# An antibody Fv against a YdaS family helix-turn-helix protein

The starting design is an antibody Fv that sits across two helical regions of a YdaS family helix-turn-helix protein from Acetobacteraceae. All structures are models, and every gain, loss or preservation of binding is computed rather than measured.

Target: MNTREIIRRAGGPLKVAKAVGRHHATVIGWRRVPAEHARTVARMAGLTPHDLRPDVFGPETTHERGAA

Starting design: VH: QVQLVQSGAEVKKPGSSVKVSCKASGYTFSRSQTNWVRQAPGQGLEWMGRIIPFNGYTDYNGKFKGRVTITADKSTSTAYMELSSLRSEDTAVYYCARDNYKNIYLLYWGQGTLVTVSS VL: DIVMTQTPLSLPVTPGEPASISCRSSKSLLDLDGNTYLYWYLQKPGQSPQLLIYQASNRASGVPDRFSGSGSGTDFTLKISRVEAEDVGVYYCAQNMEYPITFGGGTKVEIK

Numbering is sequential along each chain, and binder residues are marked VH or VL. In CDR-H2, VH I52, F54, N55 and Y57 cover the target from R43 to T48. Salt bridges join VH R31 to target D51 and E60, VH D59 to target K15, VH D99 to target R9, and VL D31 to target R8. VH Y101 packs against target R9 and L47, and VL Y37 against target R8. Each trial modifies the best design so far, called the parent.

## The heavy-chain loops

Trial 1, VH T28I/F29S, is predicted to bind better and becomes the parent. VH T28 gives up its packing on target A68, and neither new side chain makes a steady contact. Elsewhere, the VH K102 backbone gains a hydrogen bond to target R9, and VH R31 is no longer close to the like-charged target R65. The benefit may therefore be indirect, and cannot be assigned to either substitution.

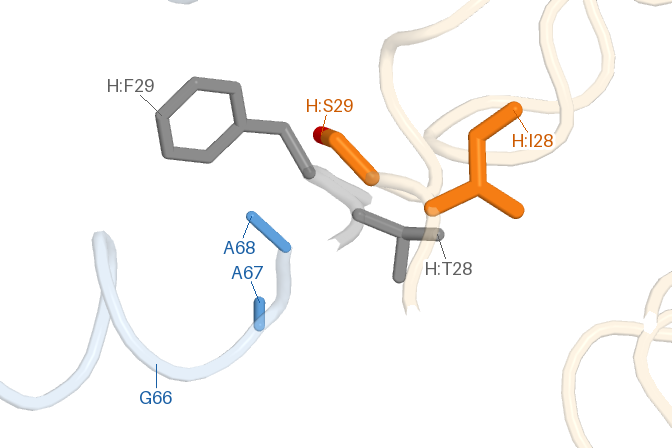
VH T28I/F29S near target G66, A67 and A68, with old side chains gray, new ones orange and target residues blue. Dashes in these pictures mark polar contacts in a single prediction; the description keeps to bonds found in a majority of the models.

In trial 2, VH S30T/F54L is expected to reduce affinity and is dropped. VH position 30 has no steady contact either way. VH F54 lies against target G46 and T48, whereas leucine meets L47 instead, and the backbone hydrogen bond to target R9 passes from VH K102 to VH R31. A flat ring may suit this loop better than a branched side chain, although the pairing leaves that uncertain.

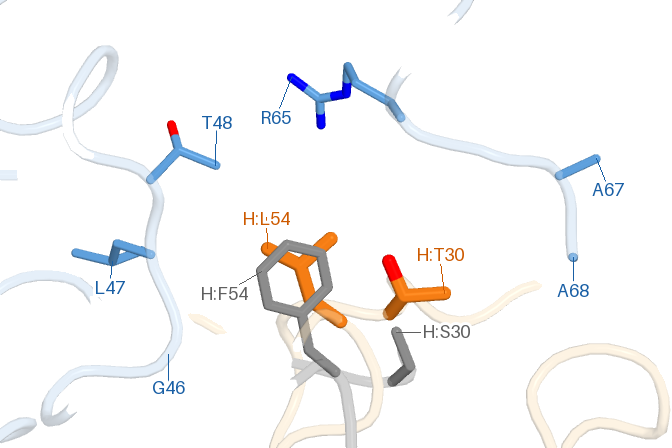
VH S30T/F54L with target G46 to T48, R65, A67 and A68.

VH R50W, in trial 3, is predicted to be very harmful, so the parent stands. The arginine donates a hydrogen bond to the backbone of target R9, while the variant has no reliable binding mode. A rigid, bulky indole probably cannot match the reach of arginine here.

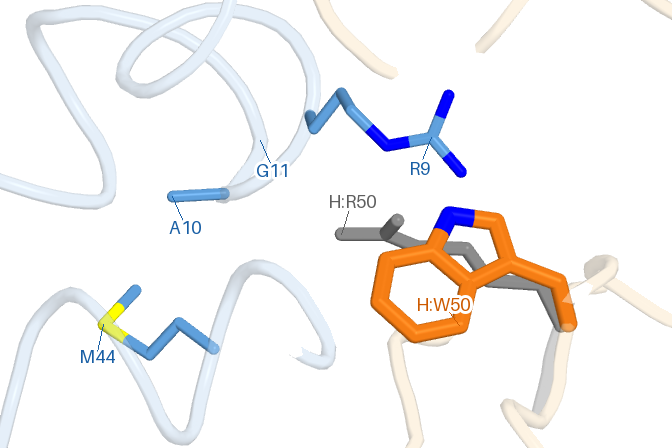
VH R50W overlaid on the parent's pose, with target R9, A10, G11 and M44.

Trial 4 introduces VH I104L, which is predicted to boost binding and is kept. Neither isomer touches the target steadily, but VL Y99 gains packing on target K15. Moving the side-chain branch may subtly reseat the loops; direct contacts do not explain the gain.

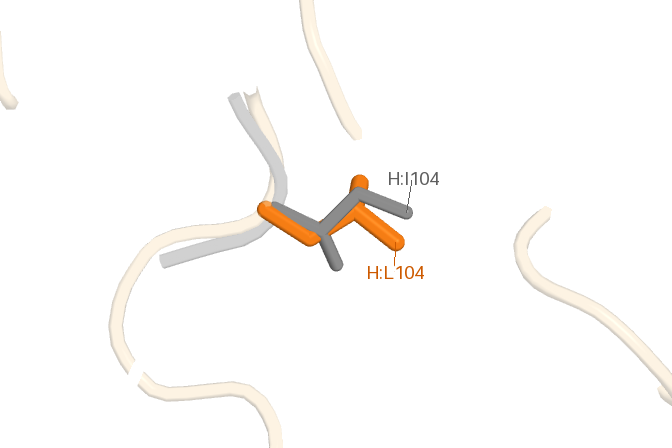
VH I104L, with no target residue near enough to be drawn.

## CDR-H2 and the surrounding loops

Trial 5 combines VH Y57P with VL Y37R, is predicted to bind worse, and is set aside. VH Y57 covers target R43 and M44, but proline reaches only M44. VL R37 still packs on target R8, trading the tyrosine's hydrogen bond to it for a salt bridge with target E5. The pose shifts, and although new contacts form, the hydrogen bonds from VH N55 to target R43 and from VL Y99 to target G11 disappear. The new charge pair apparently does not offset the disruption.

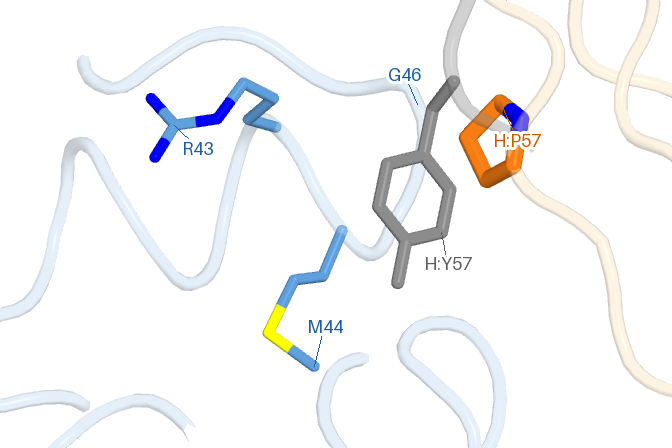
VH Y57P beside target R43, M44 and G46.

In trial 6, VH N55I is expected to reduce affinity sharply and is discarded. The asparagine amide hydrogen-bonds to the backbone of target R43, at the end of a helix. An isoleucine side chain cannot make that bond, which may be why no dependable pose emerges.

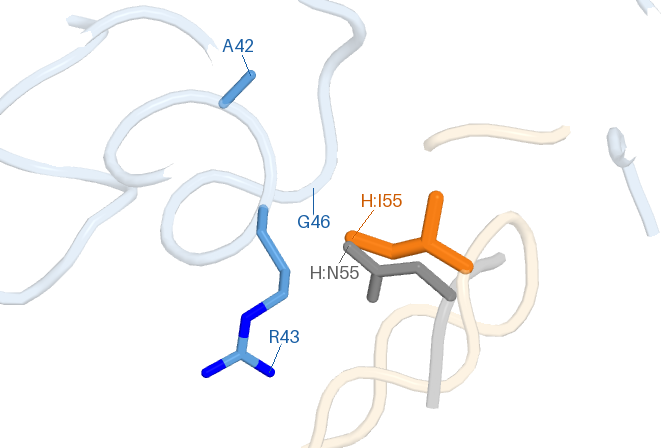
VH N55I with target A42, R43 and G46.

Trial 7, VH N55D/D59Y, is predicted to diminish binding greatly, leaving the parent unchanged. Aspartate resembles VH N55 in shape but cannot donate a hydrogen bond to a backbone carbonyl, and tyrosine removes the charge that pairs VH D59 with target K15. Either change could account for the lack of a convincing complex.

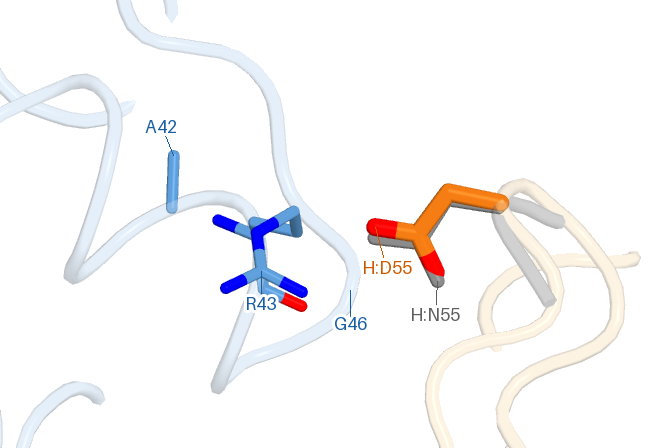
VH N55D near target A42, R43 and G46.

VH Y27V, in trial 8, is predicted to be harmful and is not retained. Neither residue contacts the target steadily in these models, so the interface offers no explanation. The ring may help support the shape of CDR-H1.

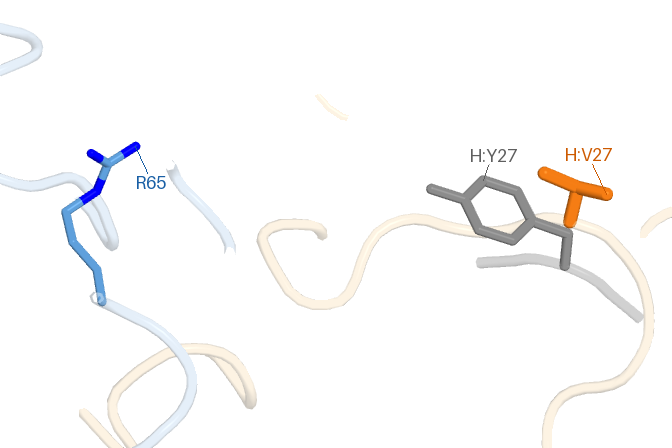
VH Y27V and target R65.

Trial 9 pairs VH R50Y with VL M97Q and is predicted to bind far worse, so neither is kept. In the parent, VH R50 bonds to the target R9 backbone and VL M97 only grazes target R8, G12 and P13. The variant cannot be placed with confidence. The resemblance to VH R50W points to the lost arginine, without excluding an effect of the glutamine.

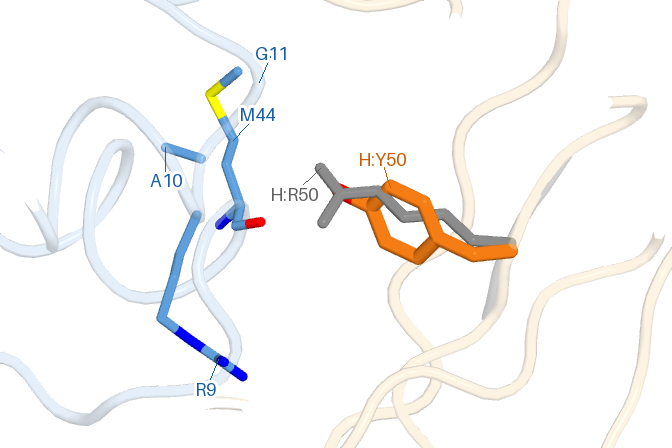
VH R50Y superimposed on the parent's pose, with target R9, A10, G11 and M44.

## The contacts around target R8 and R9

In trial 10, VH N100P/VL N96D is expected to enhance affinity and becomes the parent. VL N96 only brushes target R8, whereas aspartate forms a salt bridge with it. VH position 100 makes no steady contact before or after, though proline may stiffen CDR-H3. VH L104 gains packing on target R8 and VH R31 bonds to the target R65 backbone, while VH Y101 leaves target L47. Charge pairing and loop restraint could both contribute.

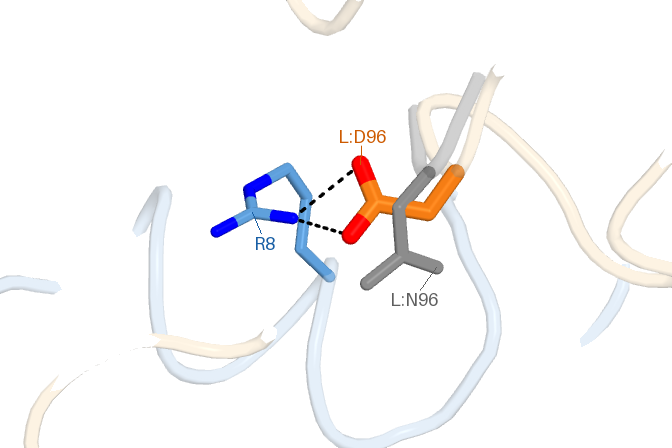
VL N96D next to target R8.

Trial 11, VH Y101D, is predicted to be highly harmful and is dropped. The tyrosine packs on target M1 and R9, and its backbone hydrogen-bonds to R9. Aspartate keeps none of these contacts, and the bond from VH R31 to target R65 also goes. Despite the nearby positive charge, this site seems to need nonpolar bulk more than a short acid.

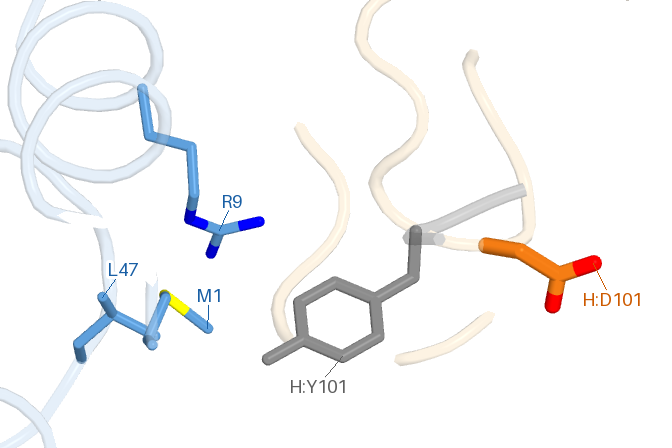
VH Y101D with target M1, R9 and L47.

VH Y27F/VL Y37E, in trial 12, is predicted to diminish binding severely and is not adopted. VH Y27 packs on target A68 in this parent, while phenylalanine meets G66 and A67. VL E37 keeps the packing on target R8 and replaces the tyrosine's hydrogen bond with a salt bridge. However, VL D96 loses its own bridge to target R8, VL Y99 loses its bond to target G11, and VH R31 exchanges its bond to target R65 for a like-charge approach. The acids may compete for one arginine, but the two substitutions are not separated.

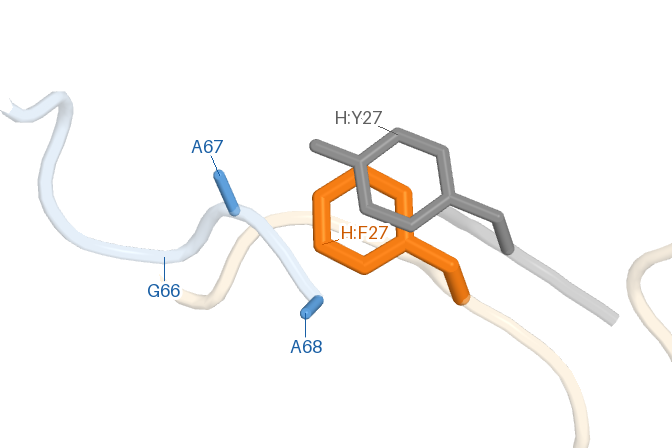
VH Y27F beside target G66, A67 and A68.

Trial 13, VH Y101L/VL Y39M, is predicted to be harmless but no improvement, so the parent remains. Leucine loses the ring's packing yet keeps the backbone hydrogen bond to target R9, and methionine drops the faint contact of VL Y39 with target R8. VL D31 and D33 take over from VL D96 in pairing with target R8, and VL L32 packs on target R4. The VH Y101 ring thus appears replaceable by another hydrophobic group, though these new contacts may compensate.

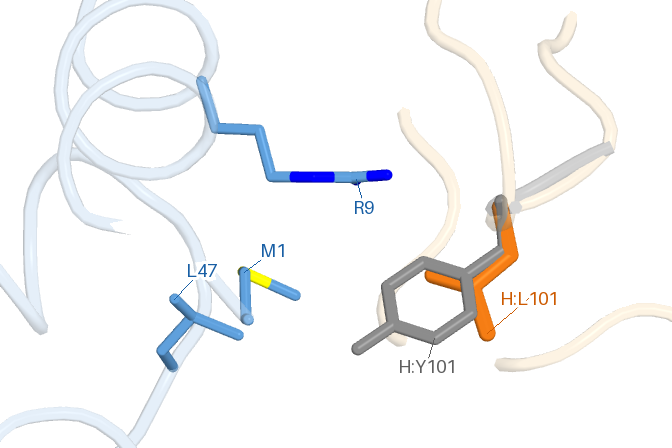
VH Y101L with target M1, R9 and L47.

## The CDR-H2 aromatic residues

In trial 14, VH F54Y/VL D96N is expected to leave affinity about the same and is not carried forward. VH F54 packs on target G46, T48 and R65, while tyrosine retains only T48. The VL D96 salt bridge to target R8 and the VH R31 bond to target R65 also vanish. Neither bond seems essential in this setting, which cautions against crediting the trial 10 gain to aspartate alone.

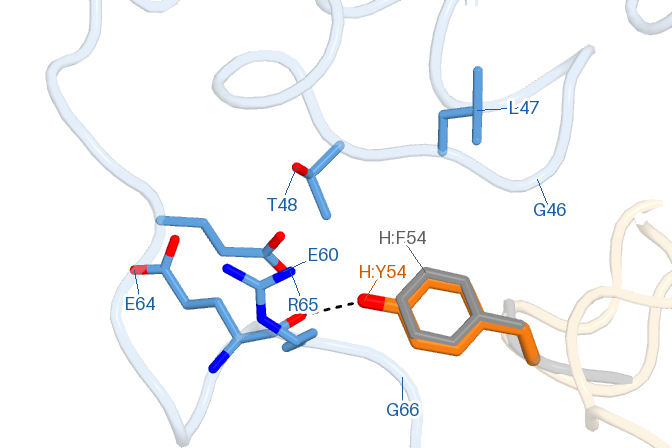
VH F54Y among target G46 to T48, E60 and E64 to G66.

Trial 15, VH Y57R/VL Y39F, is predicted to bind much worse and is discarded. VH Y57 rests on target R43 and M44, while VL Y39 has only marginal contact with target R8. The variant yields no trustworthy pose. Placing a positive charge beside target R43 is a plausible cause, although the lost VL hydroxyl may also matter.

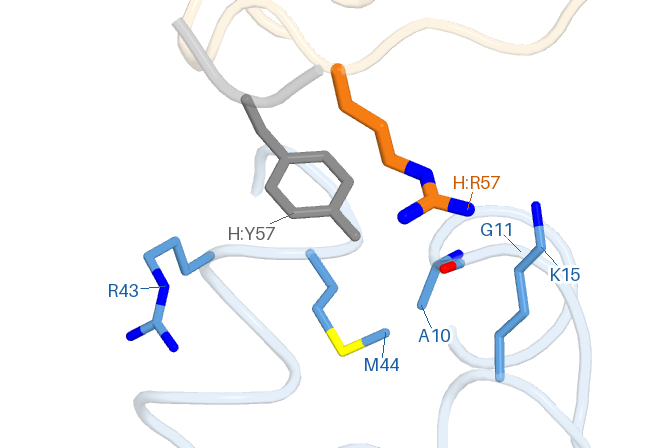
VH Y57R with target A10, G11, K15, R43 and M44.

## What the predictions favor

The best design comes from trial 10 and carries VH T28I/F29S/N100P/I104L and VL N96D. It has a confidently modelled interface and is predicted to bind far better than the start.

Final design: VH: QVQLVQSGAEVKKPGSSVKVSCKASGYISSRSQTNWVRQAPGQGLEWMGRIIPFNGYTDYNGKFKGRVTITADKSTSTAYMELSSLRSEDTAVYYCARDPYKNLYLLYWGQGTLVTVSS VL: DIVMTQTPLSLPVTPGEPASISCRSSKSLLDLDGNTYLYWYLQKPGQSPQLLIYQASNRASGVPDRFSGSGSGTDFTLKISRVEAEDVGVYYCAQDMEYPITFGGGTKVEIK

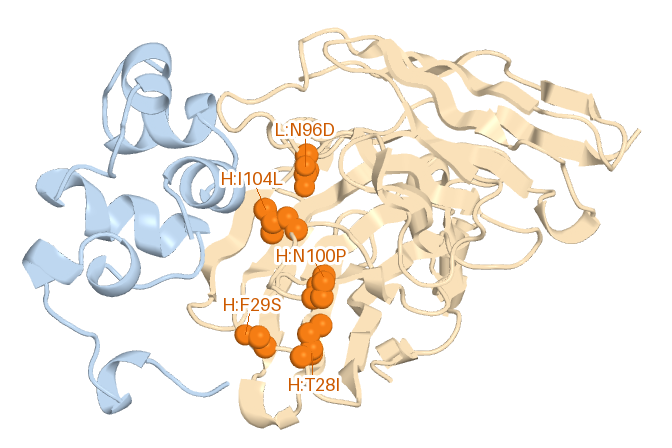
The final complex, with the target pale blue, the binder pale orange and side chains that differ from the start as orange spheres.

The predictions favor hydrogen-bond donors aimed at the target backbone: arginine at VH 50 for target R9, and asparagine at VH 55 for target R43. They favor aromatic rings at VH 54 and 57 over the target R43 to T48 stretch, a hydrophobic residue at VH 101 near target R9, and tyrosine at VL 37 against target R8. Salt bridges complete the modelled interface, with VL D31, VL D96 and VH D59 meeting target R4, R8 and K15, and VH R31 meeting target D51 and E60. Positions with little initial contact also count, as the preferences for leucine at VH 104 and tyrosine over valine at VH 27 show.

The changes to avoid are aromatics at VH 50, loss of the VH 55 amide and an acid at VH 101. Charges replacing the tyrosines at VH 57 or VL 37 also look unfavorable, though that evidence comes only from paired substitutions.